Fitting a minibinder to a carrier domain

The binder covers a patch of short helices and loops on a carrier domain-containing protein from Pseudomonadota, where hydrophobic side chains lie among acidic ones. Every structure and outcome here is a computed prediction, and none comes from an experiment.

The target sequence: MNENTVGTHTIDEIILIISEVLQLSDRVRQRMTAETQLLGAVPEFDSMAVVSVITALEEHYGFVIDDDEVEASTFETVGSLVDFVNGKLL

The starting binder, 91 residues long: SSPEDEAIRRIIARVRERAVEFIRRFLARRRRAGEAGRLSEEQRESIYRRFRSRLRRELSENGITDERKIYKAEIVLALLIRRAIRRLERA

Backbone model:
């Protein structure tokens, strides 16, 4: 079995979660990378969308996110969100 | 933290207090009308939009224009409102 790269597996899962919450097309989902911008990139990615994504992450991974753990930088890119989730999982 | 960051925290706390009061009264009214269960997604969104608008107004009135700080404040408020709704629905 190849080495398990936690960040790589987590990024695919997080992209799927974001895509389902925001109802993104398969084309958009397939082009997403760690560098894909979230905050300020689309008007629809507002505080409501953030709460929905956080809720889905909590349910998927089984952790709890406190309000004092969240910063605006957390949602700048897919990569910053992946980094936050990896921190919670370890 | 800066005086600006402290002002933002105070504004968030004040807006949260108003949101909790509104949510509590709203749920009590539902209970008297015989409604039970969780708020609909539309009701939650309406509450978020109402208090996000109030937050934006109070931040502006206090001279806070840094878009990253405003966005963070909106996220924090939204999470606090979600927590309040969940807690008060169970009460």

The binder's third helix makes most of the contacts, lying across the target's Leu39, Ser47, Val50, Val51, Ile54 and Val70. Its second helix reaches the target's Asp46 and Met48. Each step mutates the binder and is compared with the best design so far, initially this one.

What does Val76→Ile do in the third helix? It is predicted to be tolerated. Valine grazes the target's Asp67, while the longer isoleucine grazes the target's Ala72. Neither packs firmly, which may be why the extra carbon matters little. The starting design stays.

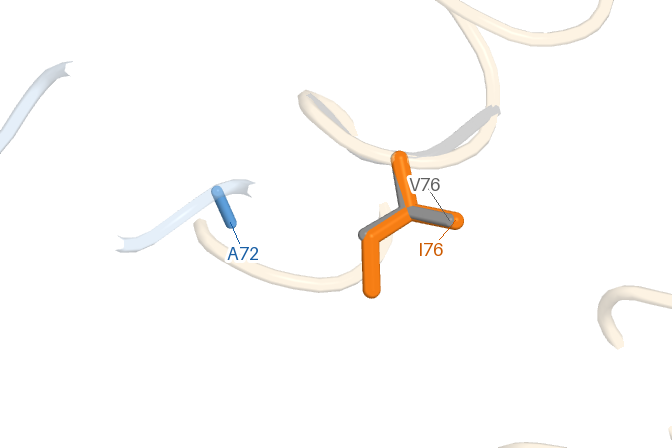
Val76→Ile near the target's Ala72, with the old binder laid onto the new pose, the old side chain gray, the new one orange and target residues blue. In every panel, a dashed line is a polar contact in that particular model; some don't hold up in repeat predictions, and the text doesn't count them.

How does Glu45→Arg/Tyr48→Phe/Tyr71→His/Leu79→Phe fare? It comes out behind in the prediction and is dropped. All four positions keep their target partners: Met48 for the first two, Leu39 for histidine, and Ile54 and Val70 for Phe79. The binder's Phe48 adds the target's Ser47. The binder's Arg52 loses its salt bridge to the target's Asp46, but that also happens harmlessly in the previous step, so the contacts leave this decline unexplained.

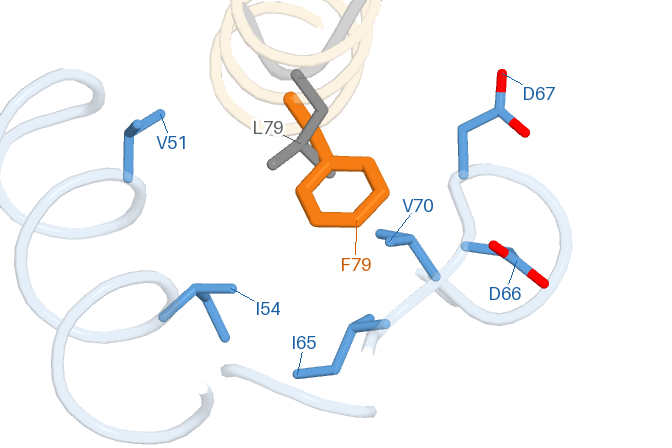
Leu79→Phe among the target's Val51, Ile54, Asp67 and Val70.

And a charge reversal in the third helix, Lys72→Glu? The prediction is essentially unchanged. Lysine only brushes the target's Val70, Glu71 and Ala72, whereas glutamate packs against the last two. Closer packing might offset the cost of putting one acid beside another. The mutation is not kept.

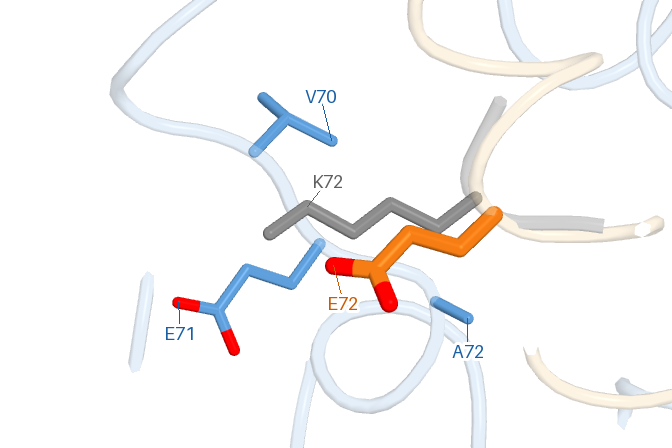
Lys72→Glu beside the target's Val70, Glu71 and Ala72.

What about Arg68→Met/Glu74→Gln/Ala78→Asn/Leu80→Phe, all in that helix? The set is level by the score and is left aside. Methionine gives up a salt bridge to the target's Glu76, and phenylalanine loosens contact with the target's Asp67. Glutamine skims the target's Ser47 as glutamate did, while asparagine hydrogen-bonds to that serine's side chain and backbone. Gains and losses may cancel.

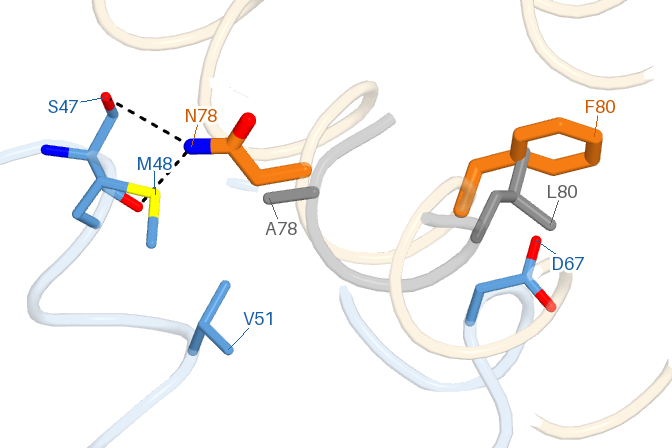
Ala78→Asn and Leu80→Phe with the target's Ser47, Met48, Val51 and Asp67.

What follows from Arg82→Gln, farther along the helix? It is predicted to be tolerated, without displacing the starting design. Glutamine preserves the packing on the target's Val51 and the hydrogen bond to its Thr55, but cannot form arginine's salt bridge with its Glu58. The binder's Arg83 picks up that bridge, perhaps compensating.

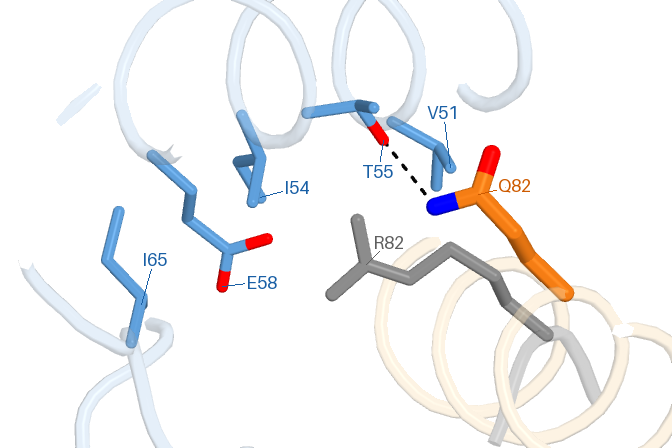
Arg82→Gln near the target's Val51, Thr55 and Glu58.

How does Ala36→Gly/Arg54→Glu/Val76→Ile/Leu80→Arg compare? It is superior by the score, and all four mutations enter the best design so far. The binder's positions 36, in a loop, and 54, in the second helix, have no lasting target contact before or after, and Ile76 now has none either. At position 80, leucine's packing against the target's Asp67 becomes a salt bridge. Pairing that acid with a positive charge is the likeliest source of the gain, though this step does not isolate it.

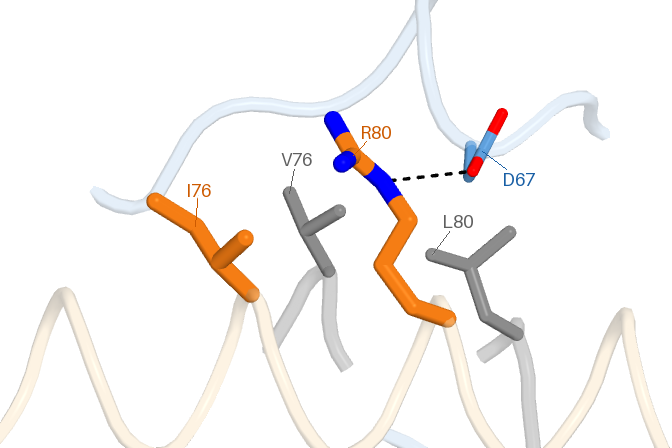
Leu80→Arg and Val76→Ile with the target's Asp67.

What happens when Glu74→Asp shortens an acidic side chain? The prediction hardly moves, and glutamate stays. Both acids only graze the target's Ser47, so there is probably little to lose. The binder's Arg83 also lets go of the target's Asp66, with no evident net cost.

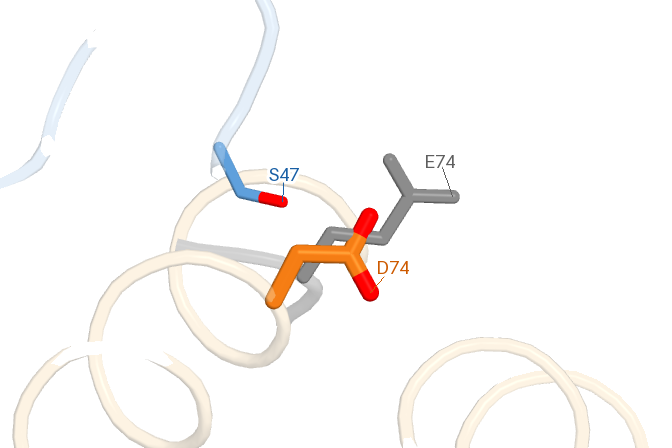
Glu74→Asp beside the target's Ser47.

What does Leu79→Tyr do in the middle of the interface? It is predicted to be severely damaging and is discarded. Leucine packs against the target's Ile54, Asp67 and Val70. Tyrosine retains these, adds the target's Ile65 and Asp66, and hydrogen-bonds to its Glu58 and the Ile65 backbone. More contacts need not mean a better fit: the large, polar-tipped ring plausibly strains a site suited to a compact hydrophobic group.

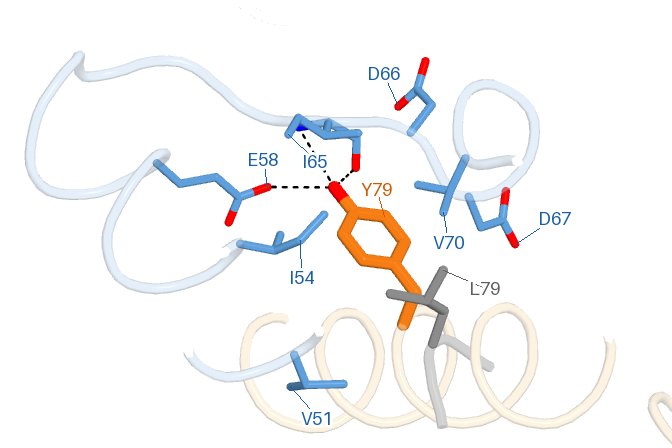
Leu79→Tyr among the target's Ile54, Glu58, Ile65, Asp66, Asp67 and Val70.

Where does Ile75→Thr/Arg86→Asn leave the design? It comes out behind in the prediction, so neither mutation stays. Isoleucine rests on the target's Ser47 and Val50, while the smaller, more polar threonine holds only Val50. Asparagine loses arginine's salt bridge to the target's Glu58. Either loss could be responsible.

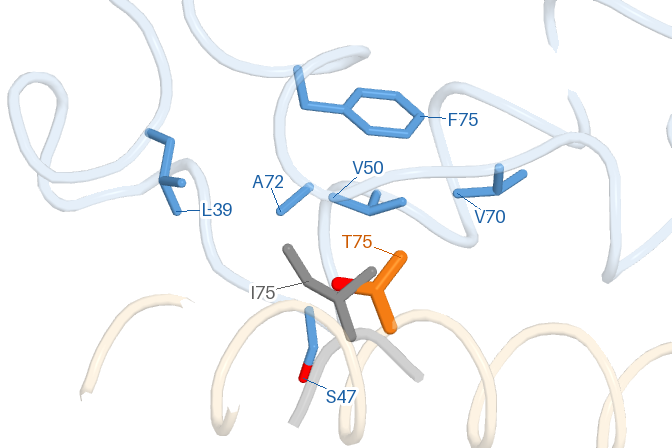
Ile75→Thr near the target's Leu39, Ser47, Val50 and Val70.

What if position 82 turns hydrophobic, with Arg82→Ile? This is predicted to be tolerated, though it is not adopted. Isoleucine surrenders the bridge to the target's Glu58 but packs on its Met48 as well as Val51. With the glutamine result, this suggests that the position can do without a charge.

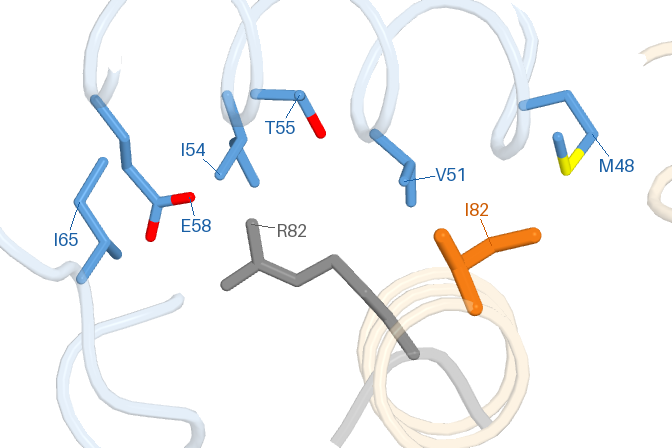
Arg82→Ile near the target's Met48, Val51 and Glu58.

How about Arg80→Gln/Arg82→Phe? The pair is inferior by the score and is dropped. Glutamine reduces the salt bridge with the target's Asp67 to a hydrogen bond. Phenylalanine stays on the target's Val51 but loses its Glu58. Since position 82 has twice shed its charge harmlessly, suspicion falls on position 80, although the ring's bulk could also matter.

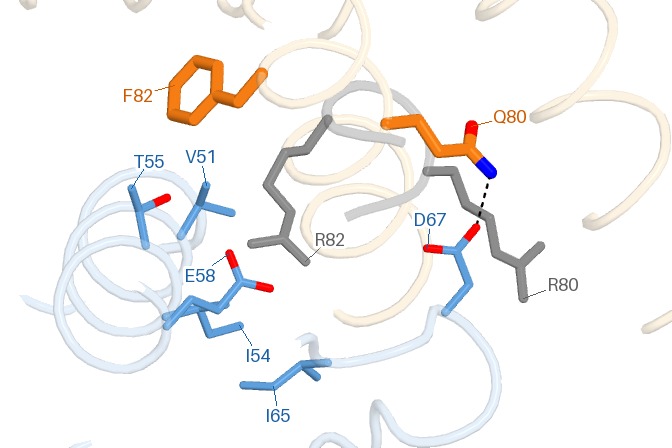
Arg80→Gln and Arg82→Phe with the target's Val51, Glu58 and Asp67.

What does Arg80→Tyr do by itself? It is predicted to be damaging, and arginine remains. Tyrosine makes only glancing contact with the target's Asp67, and the binder's Arg83 loses its bridge to the target's Asp66. This single mutation supports the inference that these neighboring acids favor a positive charge at position 80.

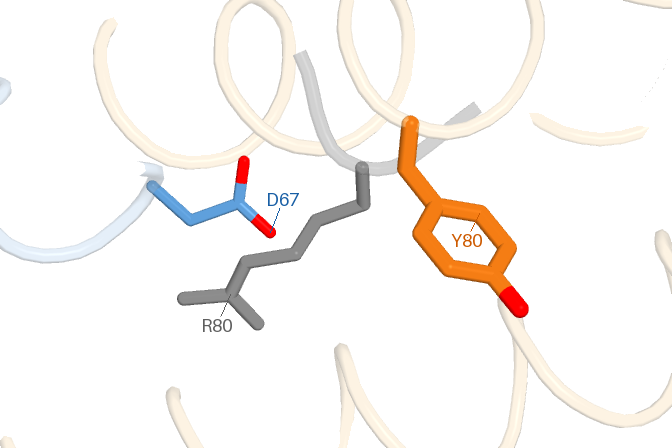
Arg80→Tyr beside the target's Asp67.

What comes of Glu74→Lys/Leu79→Asn? It falls far behind in the prediction and is rejected. The binder can no longer be placed reliably, so there are no new contacts to read. Glutamate only brushed the target's Ser47, whereas leucine covered its Ile54 and Val70. A polar amide against those hydrophobic residues is the likelier problem, but the charge reversal may contribute.

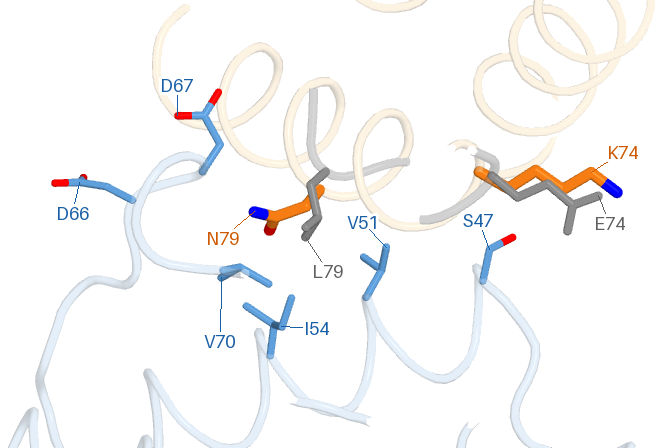
Leu79→Asn and Glu74→Lys with the target's Ser47, Ile54, Asp67 and Val70.

What is the effect of Tyr71→Leu/Ala91→Gln? It is predicted to be advantageous, and both mutations join the best design so far. Leucine packs on the target's Leu39, as tyrosine did, while the binder's terminal residue makes no stable target contact in either form. An aliphatic side chain may sit better against Leu39, but the contacts do not show why the pair helps.

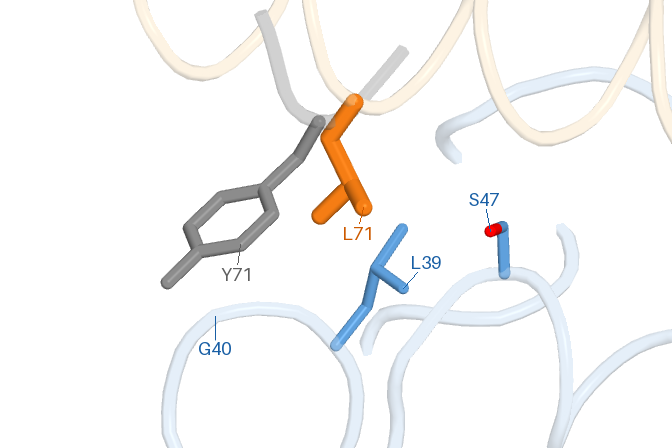
Tyr71→Leu near the target's Leu39, Gly40 and Ser47.

How does Glu74→Asn/Leu79→Glu/Arg82→Tyr/Arg83→Lys perform? It is greatly inferior by the score and is discarded. No trustworthy arrangement of the complex emerges. The replaced residues had brushed the target's Ser47, packed on its Ile54 and Val70, and bonded to its Thr55, Glu58 and Asp66. Putting glutamate on a hydrophobic patch bordered by acids is probably costly, though the four effects cannot be separated.

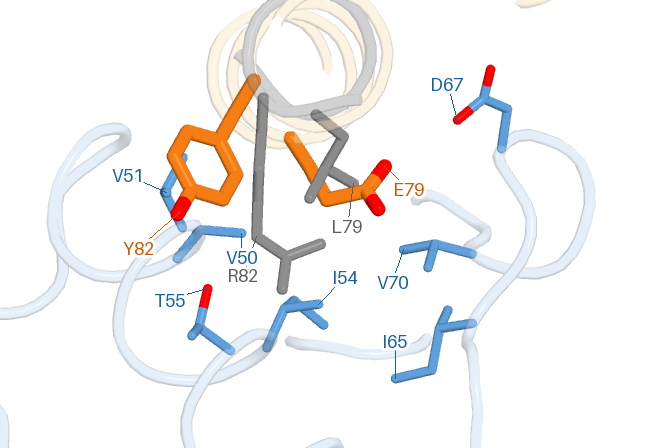
Leu79→Glu and Arg82→Tyr with the target's Val51, Ile54, Thr55, Asp67 and Val70.

What does Ala78→Leu bring to the third helix? It comes out far ahead in the prediction and becomes the best design so far. Alanine scarcely reaches the target's Ser47 and Val51; leucine packs against both and against Met48, apparently filling an underused space. The binder's Arg52 and Glu74 also gain hydrogen bonds to that serine, while its Arg86 releases the target's Glu58. Asparagine here brought no net gain in its group, consistent with a preference for hydrophobic bulk.

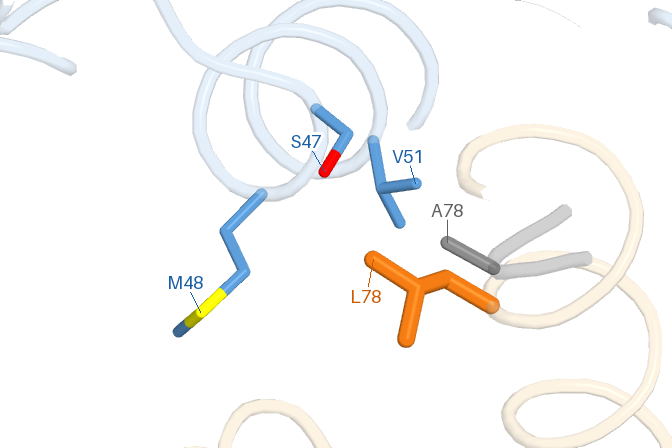
Ala78→Leu against the target's Ser47, Met48 and Val51.

And Arg52→Leu/Lys72→Met/Leu78→Ala/Arg83→Met? The set is predicted to be severely damaging and is not kept. Leu52 loses arginine's bonds to the target's Asp46 and Ser47. Met72 trades a salt bridge with the target's Glu71 for packing on its Ala72, and Met83 gains contact with its Asp67. Alanine at 78 again scarcely reaches the target. Undoing the previous gain probably explains much of the fall, with the lost polar bonds perhaps adding to it.

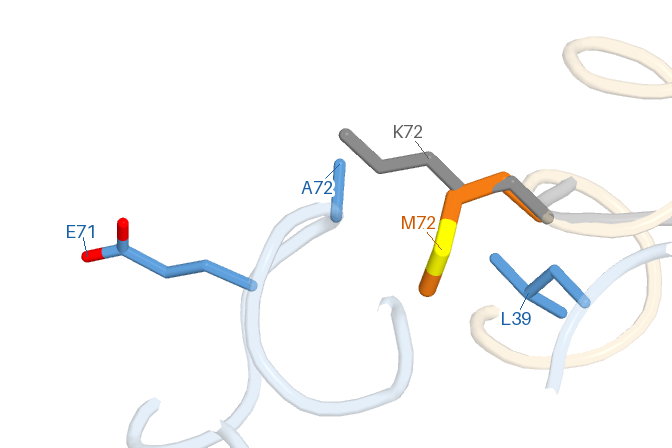
Lys72→Met near the target's Leu39, Glu71 and Ala72, with the old binder laid onto the new pose.

The best design overall carries Ala36→Gly/Arg54→Glu/Tyr71→Leu/Val76→Ile/Ala78→Leu/Leu80→Arg/Ala91→Gln. It is far superior to the start by the score, and its interface is predicted with confidence.

Its sequence: SSPEDEAIRRIIARVRERAVEFIRRFLARRRRAGEGGRLSEEQRESIYRRFRSELRRELSENGITDERKILKAEIILLLRIRRAIRRLERQ

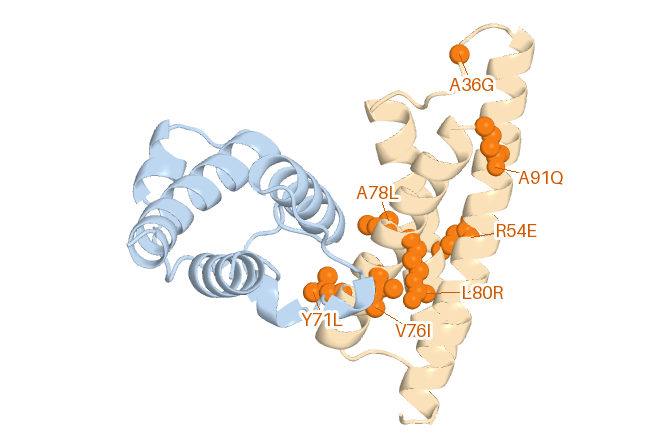
The whole final complex, with the target pale blue, the binder pale orange and side chains that differ from the start as orange spheres.

What, then, does this target want? The predictions favor an aliphatic core on the binder's third helix. The clearest cases are Leu78, against the target's Ser47, Met48 and Val51, and Leu79, against its Val51 and Ile54. Ile75 on the target's Val50 and Val70, and Leu71 on its Leu39, extend that core, although neither is tested alone.

Around the core, the predictions favor positive charges facing the target's acids, above all the binder's Arg80 opposite the target's Asp67. The binder's Arg52, Arg68, Lys72 and Arg82 pair with the target's Asp46, Glu76, Glu71 and Glu58 respectively, but each of these bridges is absent from some tolerated variant. The predictions argue against shrinking position 78 to alanine, exchanging Arg80 for a neutral residue, or putting an aromatic, polar or charged side chain at 79, where every design that replaces leucine falls behind.